Side-chain preferences of a minibinder against a Moumouvirus FNIp repeat protein

The surface covered by the binder is formed mostly by neighboring loops of an FNIp repeat-containing protein from an unclassified Moumouvirus. These loops expose tryptophan and tyrosine rings, with arginines toward one side, and a helical minibinder of 67 residues lies across them. Every structure and every effect on binding described here is computed by prediction rather than measured.

The target sequence, which may be one domain of the protein, is: MYDYNKIKNLPYYSRFKYIKYEACDANIPNNITHLEFGWYFNQPIEGCIPDSVTHLTFGSYFNKPIKGCIFNSVIHLTFGWCFNRPIEGCIPNSVTHLRFGYRFNKPIKECIPNSIIHLTLEENFYEENEKYINPNIIIKTY

The starting binder sequence is: GFIKEAKELYGEIKSAPKNLLKIAIPWAYELLDDVKDFKAKHPNSPEAAELIAEVEAQIPKMEKEAQ

The two are predicted to dock like this:
């Protein structure tokens, strides 16, 4: 996997298969596969995430609406500490690995796709919502 | 667990450059509230008490630097 800043000016940039980018704002380069927003990032993200992204990580402070923002290219989805927005219809059926942060306490009934294999979330929230979570999902709590 | 994650987040806040203190300071207060909430649910956690004390000591230093 290659860091975007090390390869962005190479003539064969388009041939790299796995490109990591650490975002400080909503201006995301093309062909990024592993997108990580910085810890302080908290801007609207409508239309900013490329459909090449397979691994999406929001930073600790992010808490903006996500409806319609996450494409079905995404396999691994990680929310940060502060994220606490409604998620109904927001998580694509491509996602297999999902993580919620400490402050997340929104309804999850019918919000967790059947594609999820691994789910990480806060222990008390899990206990309160276990009935809405497919028992075959591998759970990690914190 | 929680303490490990909270310490990592605190490290990000503590290392914030001067131009990000307007974001980092409110975030430090929010983290403090969350660690206090955790301590209320786990009253015998010396790690939570230590982190609370450290964050409380750091916030005035950050506020002074931001002036």
């Amino acid at each position: 996997m290659y860091d975007y800043n090390k390869i962005k000016n190479l003539p064969y940039y388009s041939r790299f298969k796995y490109i990591k980018y650490e975002a400080c704002d909503a201006n995301i380069p093309n062909n990024i596969t592993h997108l990580e927003f910085g810890w302080y990032f908290n801007q609207p993200i409508e239309g900013c995430i490329p459909d090449s992204v397979t691994h999406l990580t929001f930073g600790s402070y992010f808490n903006k609406p996500i409806k319609g923002c996450i494409f079905n290219s995404v396999i691994h989805l990680t929310f940060g500490w502060c994220f606490n927005r409604p998620i109904e219809g927001c998580i694509p059926n491509s996602v297999t690995h999902l993580r919620f942060g400490y402050r997340f306490n929104k309804p999850i009934k019918e919000c967790i796709p059947n594609s999820i294999i691994h789910l990480t979330l806060e222990e008390n929230f899990y206990e309160e919502n276990e009935k809405y979570i497919n028992p075959n999902i591998i759970i990690k709590t914190y | 667990g929680f303490i490990k994650e909270a310490k990592e987040l605190y490290g990000e806040i503590k290392s914030a450059p001067k131009n990000l203190l307007k974001i980092a300071i409110p975030w430090a207060y929010e983290l403090l509230d969350d660690v206090k909430d955790f301590k209320a649910k786990h009253p015998n956690s010396p790690e939570a008490a230590e982190l609370i004390a450290e964050v409380e000591a750091q916030i005035p230093k950050m506020e002074k630097e931001a002036q």

At the start, the binder's first helix runs past target W81 and W39, while its second helix extends from target Y40 and Y61 to Y102 and R103. Each trial makes one mutation in the parent sequence, meaning the best design so far, and is judged against it.

The first trial evaluates F2W for its effect on binding, and the predicted call is neutral. Binder F2, in the first helix, rests against target W81 and Y102, and tryptophan keeps both partners. The larger ring appears to be accommodated without adding anything useful, and F2 stays.

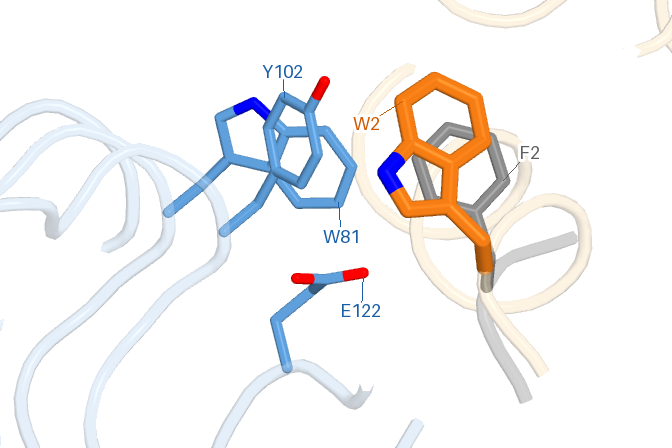
F2W beside target W81, Y102 and E122, with the old side chain in gray, the new one in orange and target residues in blue. These views use one predicted model apiece and draw its polar contacts as dashes; a bond that most other predictions lack is treated as absent in the text.

For L20V, the computed binding call is unchanged relative to the parent sequence. Leucine and valine at this position in the binder's second helix both touch target Y40. The shorter side chain evidently still supplies a nonpolar surface for the ring, but with no advantage it is not retained.

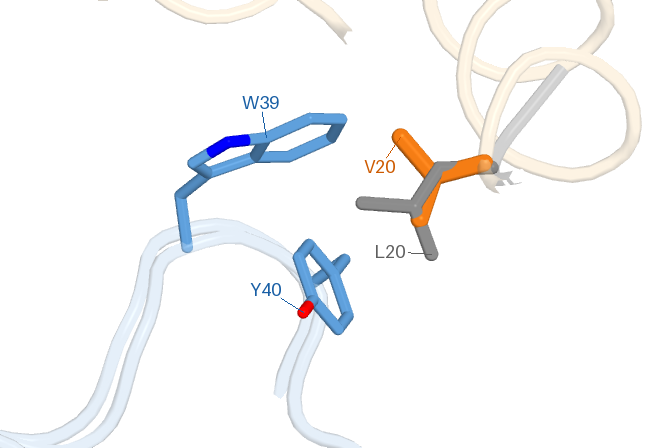
L20V with target W39 and Y40.

The next change is W27S, and the predicted outcome is essentially no change in binding. Binder W27 spreads from the second helix across target W39, S60, Y61, W81 and C82, whereas serine reaches only Y61. Losing so much contact would ordinarily be costly, so the contacts do not explain this result. The parent sequence keeps W27.

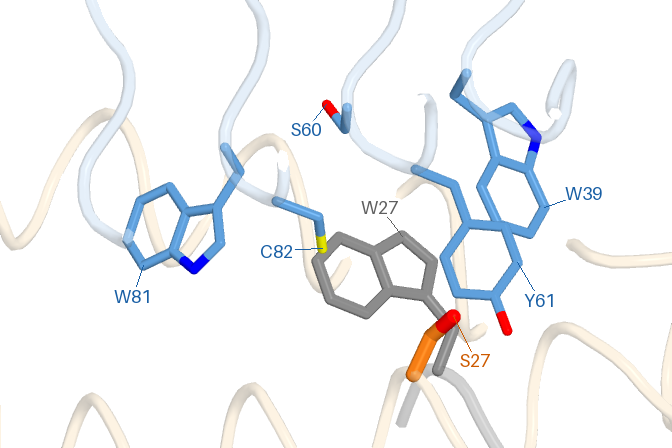
W27S among target W39, S60, Y61, W81 and C82.

If D34F is made, predicted binding goes down. Binder D34, in the second helix, hydrogen bonds to target W81, forms a salt bridge with R103, and lies against both that arginine and Y102. With phenylalanine, the binder cannot be placed reliably on the target. A ring cannot reproduce the carboxylate's polar interactions, which probably accounts for the decline, and D34 is kept.

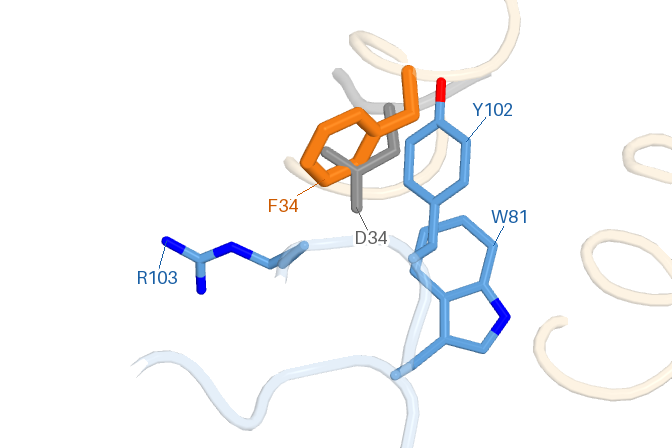
D34F near target W81, Y102 and R103.

When E30I is evaluated, the predicted call is strongly favorable. Binder E30, in the second helix, engages target R103 through a salt bridge and a hydrogen bond involving the backbone. Isoleucine gives these up for nonpolar contact with target C82 and R103, while binder A6 eases away from target W81. A compact hydrophobic group seems to suit the cysteine and the arginine's hydrocarbon stem better than a charge does, perhaps because D34 already pairs with R103. E30I is carried into the parent sequence.

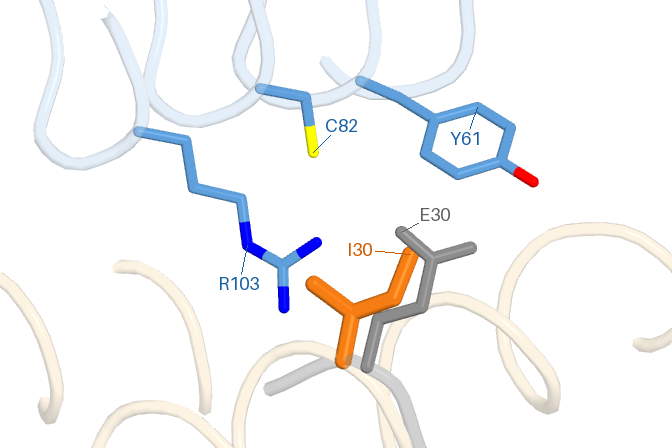
E30I with target Y61, C82 and R103.

For D34L, the computed call is greatly weakened binding relative to this new parent sequence. Aspartate again bonds to target W81 and R103 and sits against Y102, but the leucine variant has no dependable bound arrangement. Leucine has a similar branched shape without the charge, which suggests that filling the space is insufficient. The mutation is discarded.

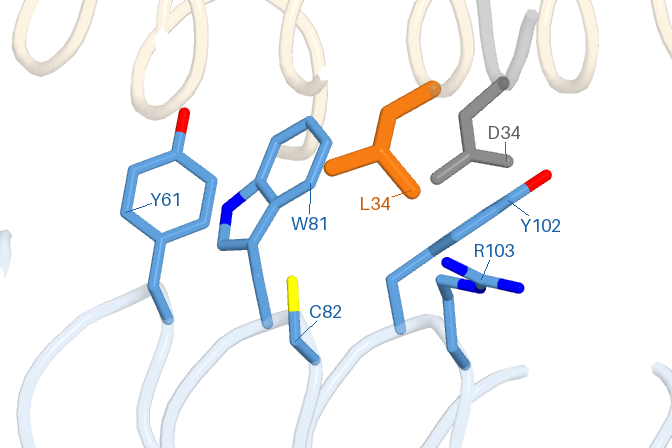
D34L with target Y61, W81, C82, Y102 and R103.

The binder next receives L31V, and the expected outcome is a decline. In the present parent sequence, L31 reaches from the second helix to target W81, whereas valine makes no consistent contact with the target. It is probably too short to reach the ring, so leucine remains.

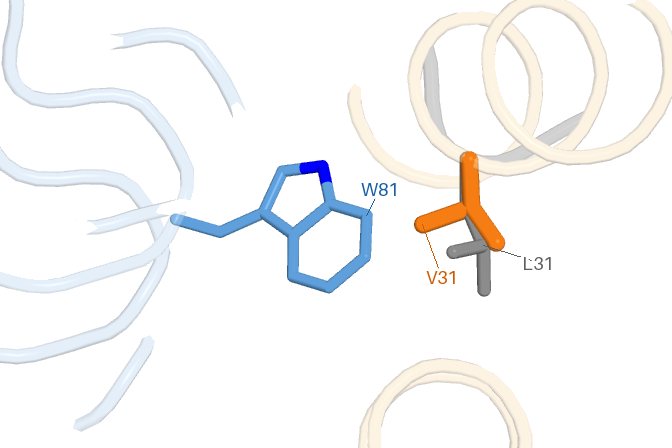
L31V beside target W81.

With I30F, predicted binding falls sharply. Phenylalanine preserves the isoleucine's contact with target R103 but loses C82, while binder A6 returns to target W81. Hydrophobicity alone thus appears inadequate, and a broad, rigid ring may be unable to settle against the cysteine. I30 is retained.

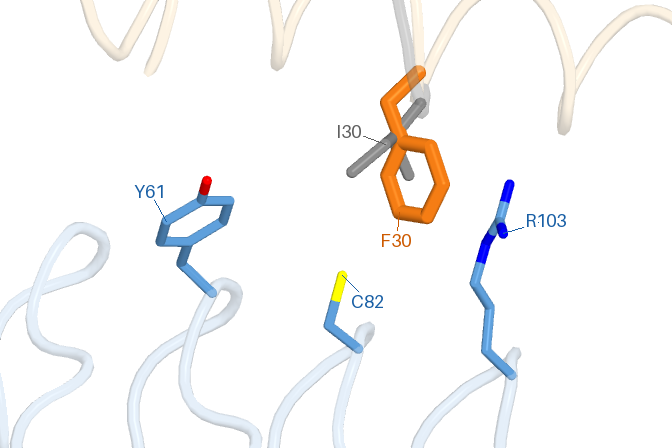
I30F with target Y61, C82 and R103.

Evaluation of F2Y gives a strongly unfavorable prediction. Tyrosine meets target W81 and Y102 just as phenylalanine does, so the contacts offer no explanation. The added hydroxyl may be poorly satisfied in this environment, although that is conjecture. The binder keeps F2.

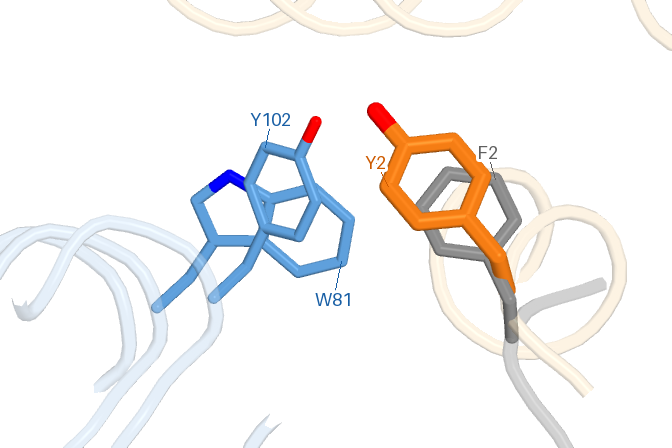
F2Y beside target W81 and Y102.

For I30D, modelled binding is weakened relative to the parent sequence. Aspartate touches target R103 and restores a backbone-mediated hydrogen bond to it, and binder A6 again meets target W81, but the contact with C82 disappears. Glutamate, phenylalanine and aspartate all miss this cysteine and all fare worse than isoleucine, which supports the inference that reaching it matters. I30 stays.

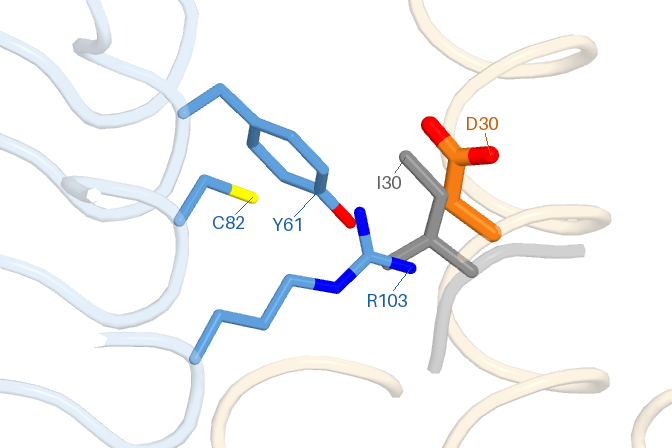
I30D with target Y61, C82 and R103.

A6W is introduced next, and the predicted outcome is a steep decline. Binder A6, in the first helix, only grazes target W81, while tryptophan makes fuller contact with it. The extra bulk plausibly crowds a ring already approached by binder F2, L9, W27 and L31. The mutation is not adopted.

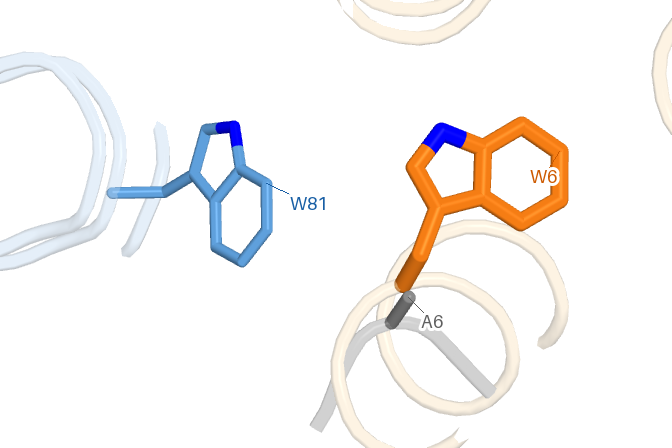
A6W beside target W81.

If F38N is made, binding is expected to drop. Both side chains at this second-helix position have only marginal contact with target Y102, so the interface does not explain the difference. Phenylalanine may instead support the binder's own fold, and it is kept.

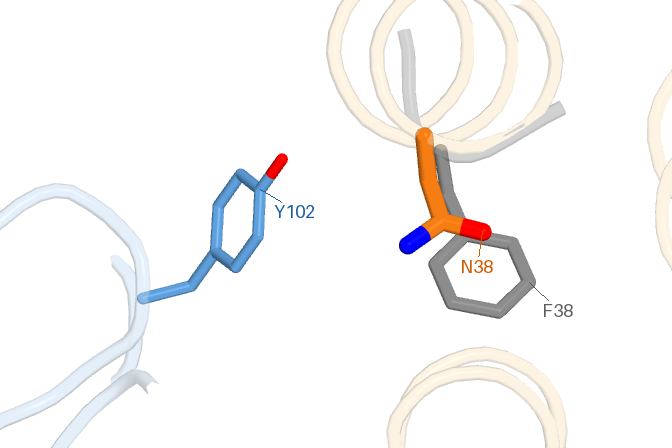
F38N near target Y102.

F2W is evaluated again, now with I30 present, and the predicted call is unfavorable. Tryptophan keeps target W81 and Y102 and also reaches Y142, while binder A6 gains contact with target W81. These additions do not account for a loss. Since the same mutation is neutral in the starting design, its effect appears to depend on the surrounding sequence. F2 remains.

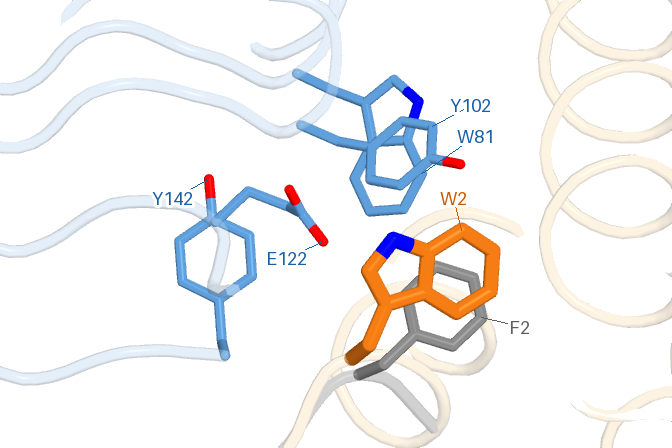
F2W with target W81, Y102, E122 and Y142.

For P26M, the computed call is much weaker binding than that of the parent sequence. Proline and methionine both merely brush target Y61, but nearby binder I23 loses its contact with target Y40. Proline tends to bend a helix, so replacing it may alter how the second helix presents I23. P26 is preserved.

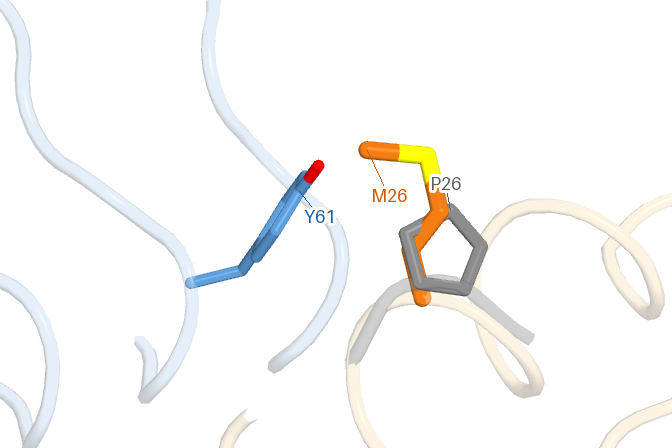
P26M near target Y61.

The following change is L20A, and the predicted outcome is a large decline. In this parent sequence, L20 lies against target W39 and Y40, whereas alanine leaves W39 and scarcely reaches Y40. Given that valine is tolerated in the starting design, the position seems to need more nonpolar bulk than a methyl group provides. L20 stays.

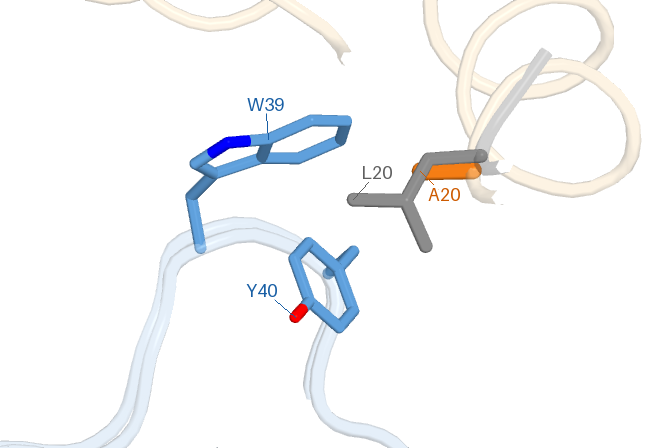
L20A with target W39 and Y40.

With E12K, predicted binding goes down. Binder E12, in the first helix, lies along target W39 and hydrogen bonds to S60, and lysine keeps only the W39 contact. Binder L9 now touches target S60, while binder I30 loses target R103. The missing hydrogen bond and the accompanying shift are plausible causes, and the glutamate is retained.

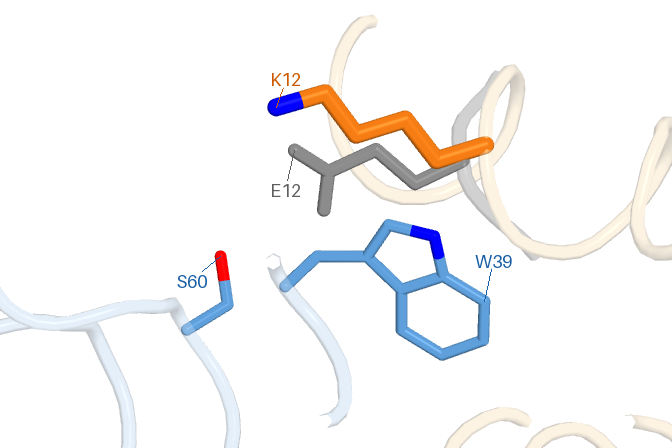
E12K with target W39 and S60.

K41Y is evaluated next, and the predicted call is unfavorable. Binder K41, late in the second helix, makes only glancing contact with target N124, and tyrosine finds no lasting partner on the target. So small a contact hardly explains the result, although losing a charged, helix-favoring residue could affect the binder itself. K41 is kept.

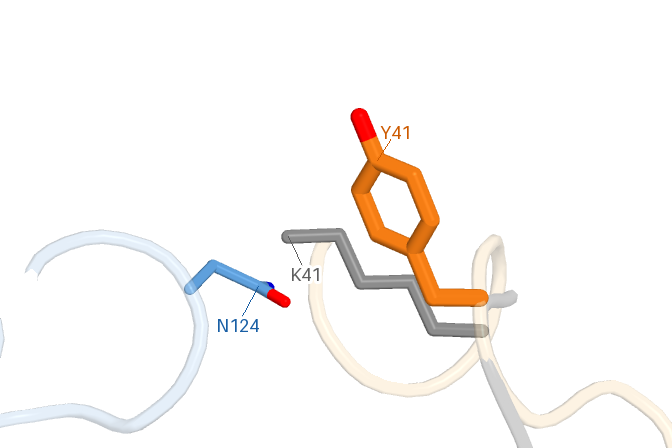
K41Y near target N124.

For D34A, modelled binding is greatly weakened relative to the parent sequence. Alanine still touches target Y102 but loses the hydrogen bond to W81 and the salt bridge with R103. Small, branched and aromatic nonpolar replacements all do worse here, pointing to the carboxylate's interactions as the likely requirement. D34 remains.

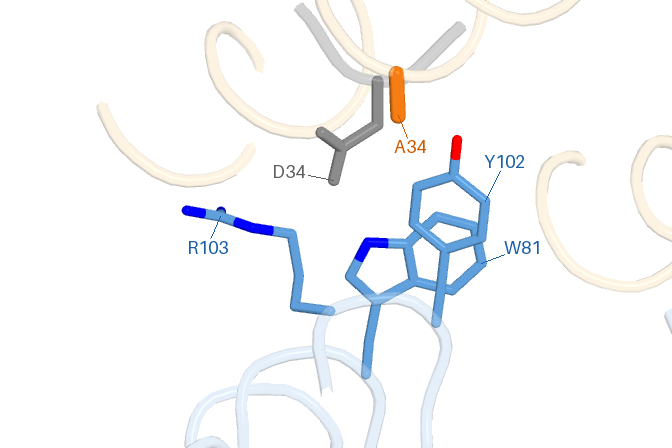
D34A with target W81, Y102 and R103.

The binder then receives L9V, and the predicted outcome is an improvement. Both side chains reach from the first helix to target W81, and with valine, binder A6 also settles against that ring. The shorter residue may let the helix sit more comfortably, though the A6 contact is not a sufficient explanation because it also appears in variants predicted to bind worse. L9V is carried forward.

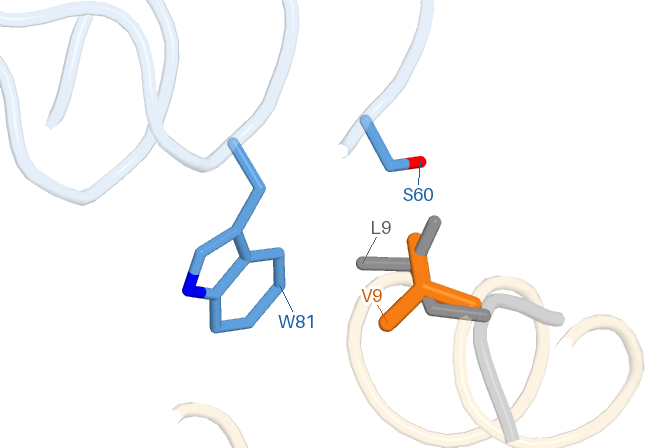
L9V with target S60 and W81.

The best design overall combines L9V+E30I. Its interface is modelled with confidence, and it is predicted to bind far better than the starting design.

The final binder sequence is: GFIKEAKEVYGEIKSAPKNLLKIAIPWAYILLDDVKDFKAKHPNSPEAAELIAEVEAQIPKMEKEAQ

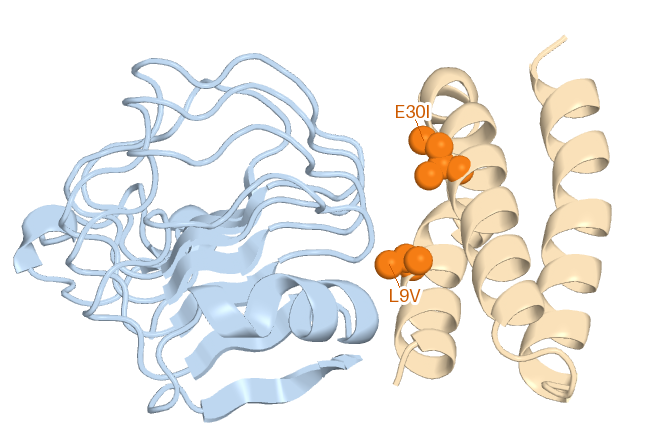
The final complex, with the target in pale blue, the binder in pale orange and the side chains changed by L9V+E30I as orange spheres.

The predictions favor a binder that surrounds target W81 with well-sized nonpolar side chains: phenylalanine at binder position 2, alanine at 6, valine at 9 and leucine at 31. At target R103, they favor a division of labor between isoleucine at binder position 30, which also reaches target C82, and aspartate at 34, which forms the salt bridge and hydrogen bonds to target W81. Around target W39 and Y40, they favor a medium-sized aliphatic residue at binder position 20, together with glutamate at 12 for its hydrogen bond to target S60. Binder P26, F38 and K41 are best retained despite their minimal contact.

Other features of the modelled interface are less well established. Binder W27 makes broad contact, yet serine is tolerated there in the starting design. The links from binder E5 to target R99, from D37 to target Y102, and from A16 and I23 to the region around target W39 are not tested by mutation.

The predictions disfavor nonpolar residues at binder position 34, acidic or phenylalanine side chains at 30, tyrosine or tryptophan at 2 once I30 is present, tryptophan at 6, lysine at 12, and trimming position 20 to alanine or 31 to valine. Although this target surface is rich in aromatic rings, no added ring improves predicted binding, and both gains come from compact, branched aliphatic side chains.